The binder in this run covers a mostly helical surface of a bacterial GTP-binding protein, where charged and greasy side chains lie together, along with a short adjoining loop. The binder is a nanobody, numbered sequentially along its chain rather than by an antibody scheme. Nothing here was tested at the bench: all structures and effects on binding are a model's predictions.

Target sequence: MHIDDHSLCNDFPQQRELILRLINGNEEFARIAEAYTRIDIEIHALEVDESPIGDDSMHQLKHQRSLLKDGLYERMMAAE

Starting nanobody: QVQLVESGGGLVQPGGSLRLSCAASGIYSWPPTTGWYRQAPGKQRELVARSMDVHTSYYADSVKGRFTISRDNDKSTVYLQMNSLKPEDTAVYYCNIDYGDRGIDDYHNSWGQGTQVTVSS

At the outset, the binder's CDR1 meets target R38, CDR2 reaches I39, E42, Q60 and Q64, and CDR3 lies against I41 and A45. The framework also takes part, notably at the target loop around I53 and G54. Each trial alters the parent sequence, meaning the best design so far.

## Proline in CDR2

Binder R50 rests on target I39 and forms a salt bridge with E42, while binder D53 grazes I32 and A35. What does R50→P/D53→S do? The variant is predicted to bind far worse, and no reliable pose emerges. Proline cannot pair with a carboxylate and constrains the backbone, either of which could matter.

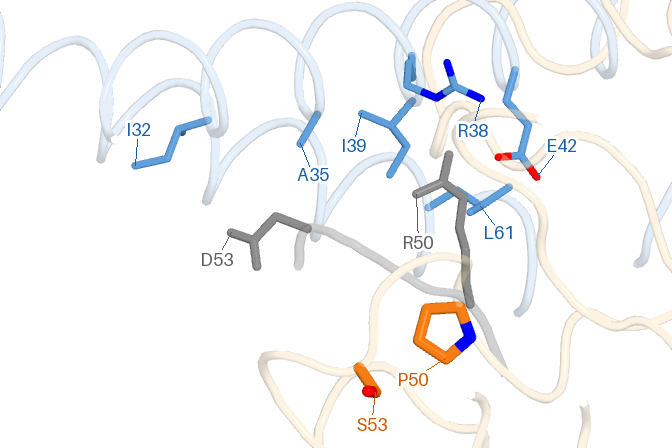
R50→P/D53→S laid onto the parent's pose near target I32, A35, I39 and E42, with old side chains gray, new ones orange and target residues blue. Each close-up shows one of several predicted models, with close polar atoms joined by dashes; the text goes by what most predictions agree on, which may be fewer bonds.

## Glycine at 50

How does R50→G/N96→P fare, given that R50 and, faintly, CDR3's N96 both touch target E42? It scores far below the parent sequence, again without a dependable pose. Loss of the arginine is the common thread, although proline at 96 could do its own damage.

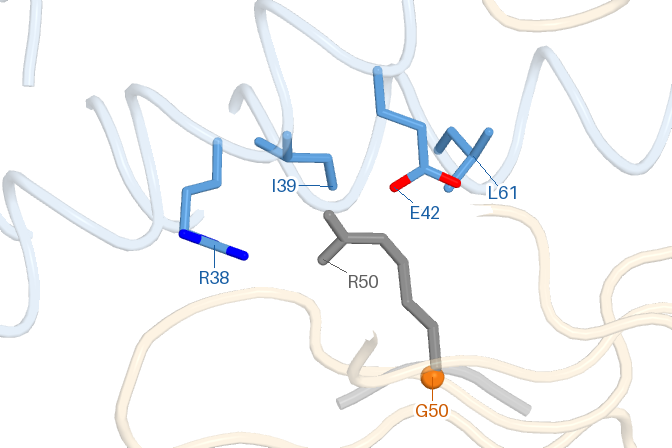
R50→G laid onto the parent's pose beside target R38, I39, E42 and L61.

## Lysine at 50

R50→K/Y107→N keeps a positive charge at the position facing target E42 and replaces a CDR3 ring that leans on I41. Is charge enough? The modelled interaction gets much weaker, and the binder finds no convincing placement. Arginine's reach and flat, hydrogen-bonding tip may be needed, but every replacement of R50 comes with a second change.

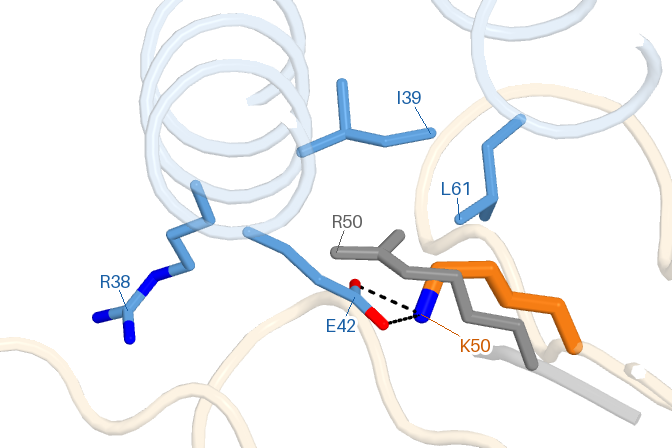
R50→K with target R38, I39, E42 and L61.

## A ring and an acid

In CDR2, V54 lies against target R31 and Y58 against Q60. What follows from V54→F/Y58→E? It is expected to reduce affinity sharply. With no trustworthy pose, crowding at 54 and lost packing at 58 remain equally possible explanations.

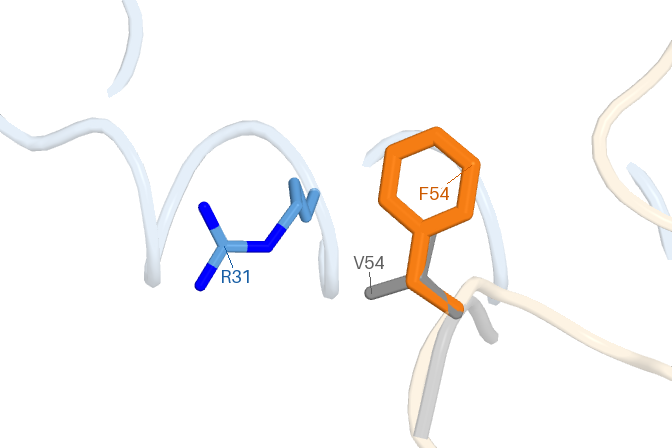
V54→F laid onto the parent's pose next to target R31.

## Two glutamates

Binder T33 hydrogen-bonds to target R38, and binder D98 sits near the like-charged E42. Does T33→E/D98→E suit this mix of charges? It comes out far behind in the prediction, with its placement uncertain. Extra negative charge near E42 may be responsible, though the two replacements cannot be separated here.

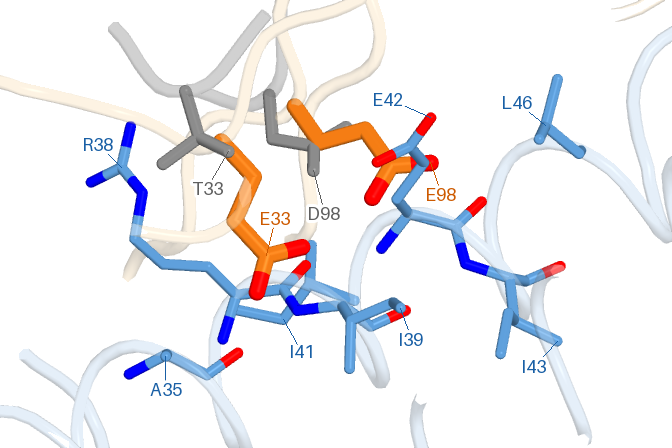
T33→E/D98→E laid onto the parent's pose among target A35, R38, I41 and E42.

## Small residues in CDR1

What about P31→G/T33→N, when the backbone of P31 and residue T33 both hydrogen-bond to target R38? Predicted binding is about the same, and the parent sequence stays. The pose shifts: G31 has no lasting contact, while N33 rests on target A35 and bonds to its backbone. New contacts seem to offset those lost at R38.

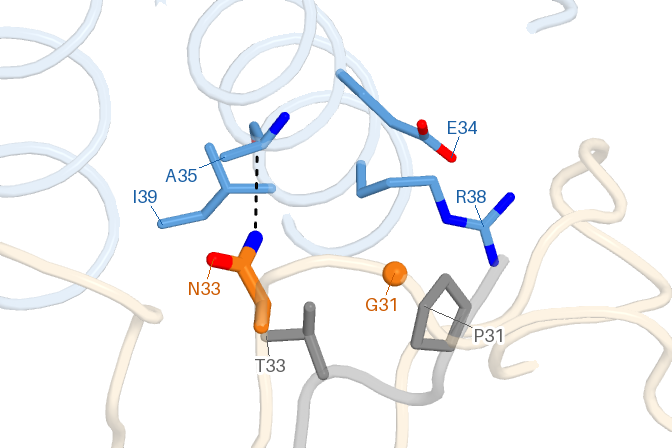
P31→G/T33→N near target E34, A35 and R38, with the old binder laid onto the new pose.

## Branched side chains in CDR2

Binder M52 touches target I39 and Q64, and Y58 touches Q60. How does the interface take M52→I/Y58→L? The design is predicted to bind better and becomes the parent sequence. I52 now lies on Q64 and L68, L58 keeps Q60, and the backbone of binder Y59 gains a hydrogen bond to Q60. Compact nonpolar side chains probably seat CDR2 more snugly on this helix, though the credit belongs to the pair.

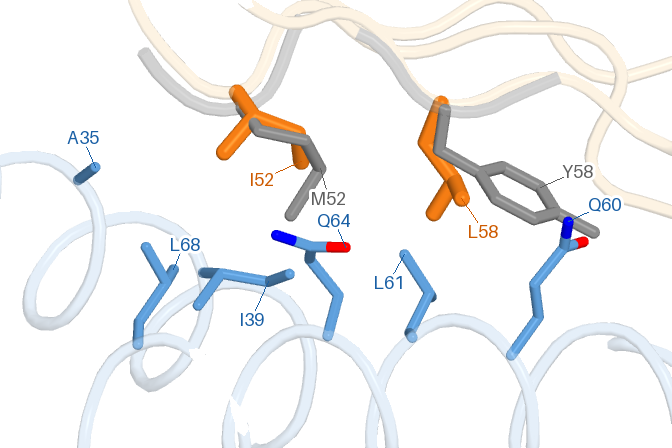
M52→I/Y58→L with target I39, Q60, Q64 and L68.

## Larger residues in CDR1

P31→E/T33→W returns to the two residues that hydrogen-bond to target R38. Does bulk make a difference? The variant scores level with the parent sequence and is not kept. E31 finds no stable partner, while W33 spreads over target E34, A35 and R38, apparently trading hydrogen bonds for packing of similar worth.

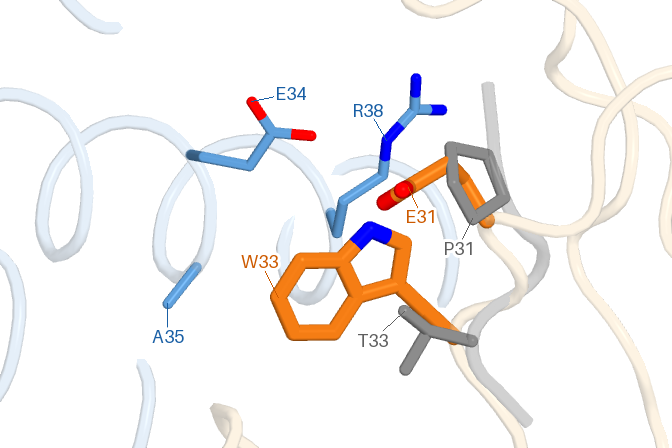
P31→E/T33→W beside target E34, A35 and R38.

## The tip of CDR3

Binder R102 rests on target M1, and I104 just brushes H2. What happens with R102→S/I104→G? The modelled interaction is essentially unchanged, so the parent sequence stands. Neither new residue holds a contact, suggesting that these touches at the target's N-terminus contribute little.

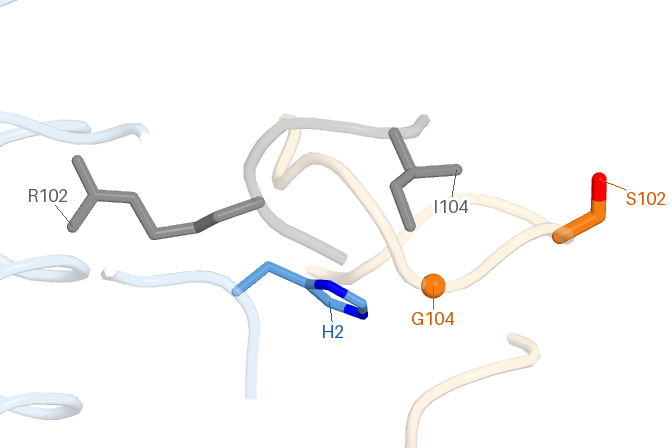
R102→S/I104→G near target H2, with the old binder laid onto the new pose.

## Aromatics for aspartates

In the current parent sequence, D53 forms a salt bridge with target R31, and D101 grazes M1. Where does D53→Y/D101→F lead? It is predicted to bind much worse, and no credible pose is found. Losing the charge pair is a plausible cause, as is the bulk of either ring.

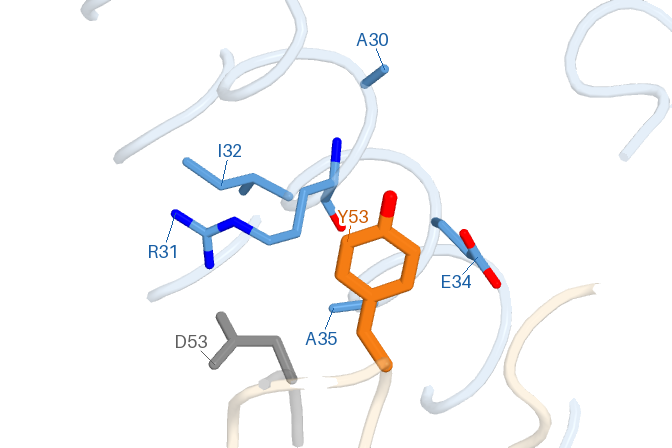
D53→Y laid onto the parent's pose near target R31, I32, E34 and A35.

## Along CDR3

Binder G100 has no regular partner, and N109 sits on target A45. What comes of G100→Y/N109→L? It is expected to enhance affinity, and both replacements are carried forward. L109 lies against E42 and A45, and binder N96 gains a hydrogen bond to E42, while Y100 makes no consistent contact. Leucine likely suits the nonpolar A45 better than an amide does, though tyrosine may help by shaping the loop.

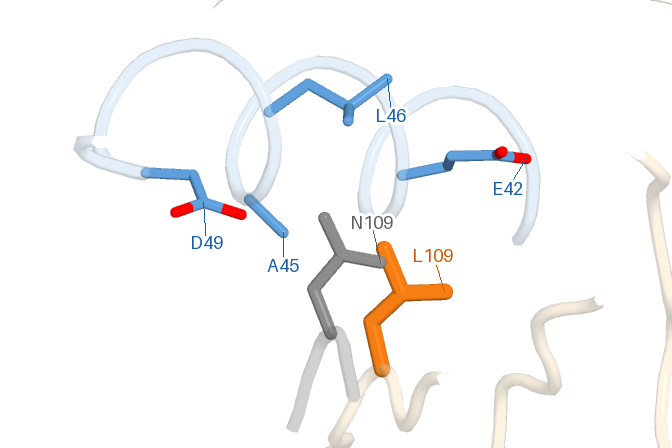
N109→L among target E42, A45, L46 and D49.

## Longer and wider

Binder D98 now forms a salt bridge with target R38, and Y107 touches I3 and I41. Does D98→E/Y107→W change the picture? The two designs come out about even in the prediction, and the parent sequence remains. W107 covers T37, R38 and I41, while E98 keeps a hydrogen bond with R38 but lies near the like-charged E42. Packing and repulsion may cancel. Since glutamate is tolerated here, suspicion for the earlier T33→E/D98→E result leans toward position 33.

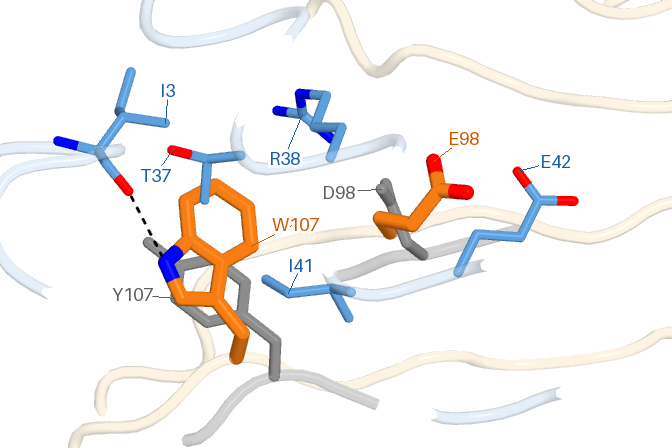
D98→E/Y107→W with target I3, T37, R38, I41 and E42.

## Two tyrosines

Binder Y59 bonds to target Q60 through its backbone, and Y100 has no settled contact. What is the effect of Y59→R/Y100→V? The variant scores below the parent sequence. R59 keeps the backbone bond, V100 stays unengaged, and binder P31 loses its bond to target R38. Contacts at the replaced positions do not explain the drop.

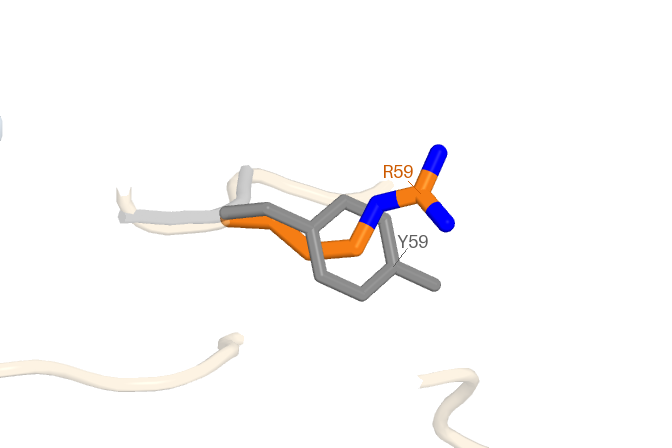
Y59→R, with no target residue close enough to be drawn.

## Moving an acid

T56→E/D98→S adds an acid at a CDR2 position with no firm contact and removes the one paired with target R38. Which way does it go? The modelled interaction gets stronger, and this becomes the parent sequence. E56 remains without a partner, but S98 nestles against I41 and E42. Binder Y100 now reaches target H6 and I41, and Y107 hydrogen-bonds to H6. A small, neutral residue beside E42 probably lets CDR3 settle closer, although a contribution from E56 cannot be excluded.

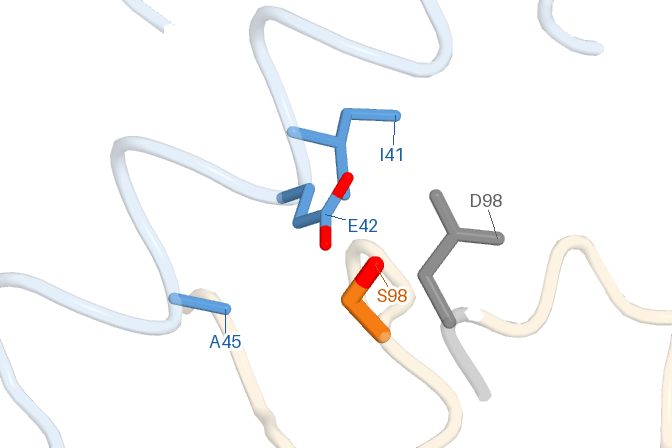
D98→S beside target I41, E42 and A45, with the old binder laid onto the new pose.

## Valine and tyrosine

Binder L58 leans on target Q60, and N96 only skims E42 and L46. How does L58→V/N96→Y compare? It comes out well behind in the prediction. V58 hardly reaches Q60 or Q64. Y96 hydrogen-bonds to E42, but binder Y37 loses its own bond there, and framework contacts with target I53 and L61 go too. Valine may be too short, or the new ring may displace the framework.

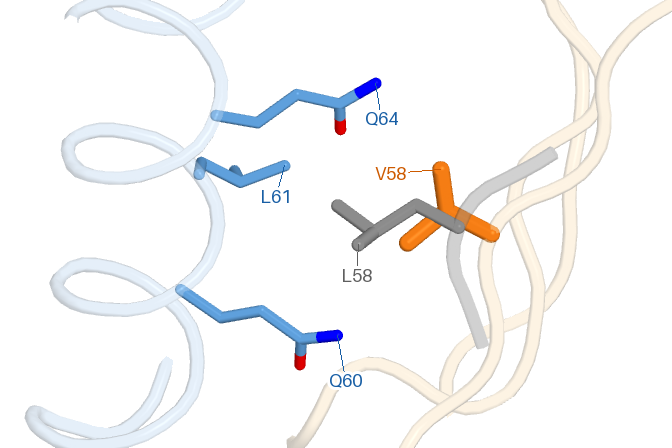
L58→V with target Q60, L61 and Q64.

## Arginine at 58

What does L58→R/R102→S bring, with L58 on target Q60 and R102 now free of steady contacts? A large reduction in affinity is expected. R58 moves to Q64, binder I52 loses both Q64 and L68, and S102 stays unengaged. Because R102→S was part of a neutral pair earlier, the long, charged residue at 58 is the likelier cause.

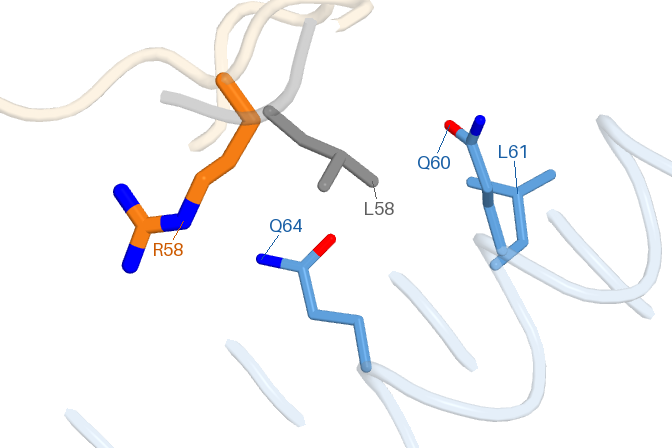
L58→R with target Q60, L61 and Q64.

## Tryptophan at 109

Binder L109 lies on target A45 and L46, while R102 has no stable partner. How does R102→N/L109→W turn out? It is predicted to bind worse. N102 is also unengaged, and W109 adds E42 to its contacts, but binder S98 loses E42 and Y100 loses H6 and I41. The large ring may lever the rest of CDR3 away.

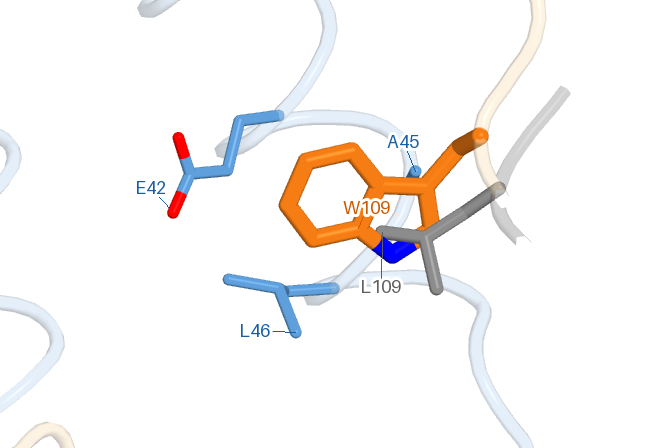
L109→W near target E42, A45 and L46, with the old binder laid onto the new pose.

## What this target wants

The best design carries M52→I/Y58→L, G100→Y/N109→L and T56→E/D98→S. It is predicted to bind far better than the starting nanobody, with a confidently modelled interface.

Its sequence: QVQLVESGGGLVQPGGSLRLSCAASGIYSWPPTTGWYRQAPGKQRELVARSIDVHESLYADSVKGRFTISRDNDKSTVYLQMNSLKPEDTAVYYCNISYYDRGIDDYHLSWGQGTQVTVSS

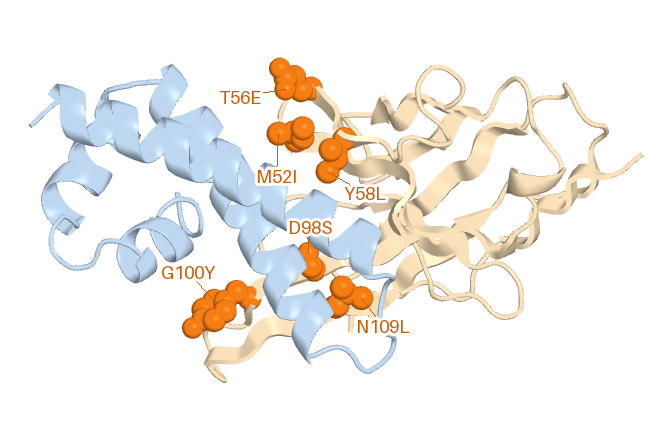
The whole final complex, with the target pale blue, the binder pale orange and side chains that differ from the start as orange spheres.

The predictions favor keeping binder R50 and Y37 engaged with target E42, and preserving the framework's hold through Q44, R45, L47 and W111 on the stretch from L46 to L61. In CDR2, they favor medium-sized nonpolar residues, I52 against target Q64 and L68 and L58 against Q60, with D53 retained near R31. In CDR3, they favor a small neutral residue at 98, aromatics at 100 and 107 over target H6 and I41, and leucine at 109 on A45 and L46.

Binder positions 31, 33, 102 and 104 look more forgiving, apart from a possible dislike of glutamate at 33. The predictions argue against replacing R50, putting a short or charged residue at 58, or adding bulk at 96 or 109. Since all replacements came in pairs, these preferences for single positions remain inferences.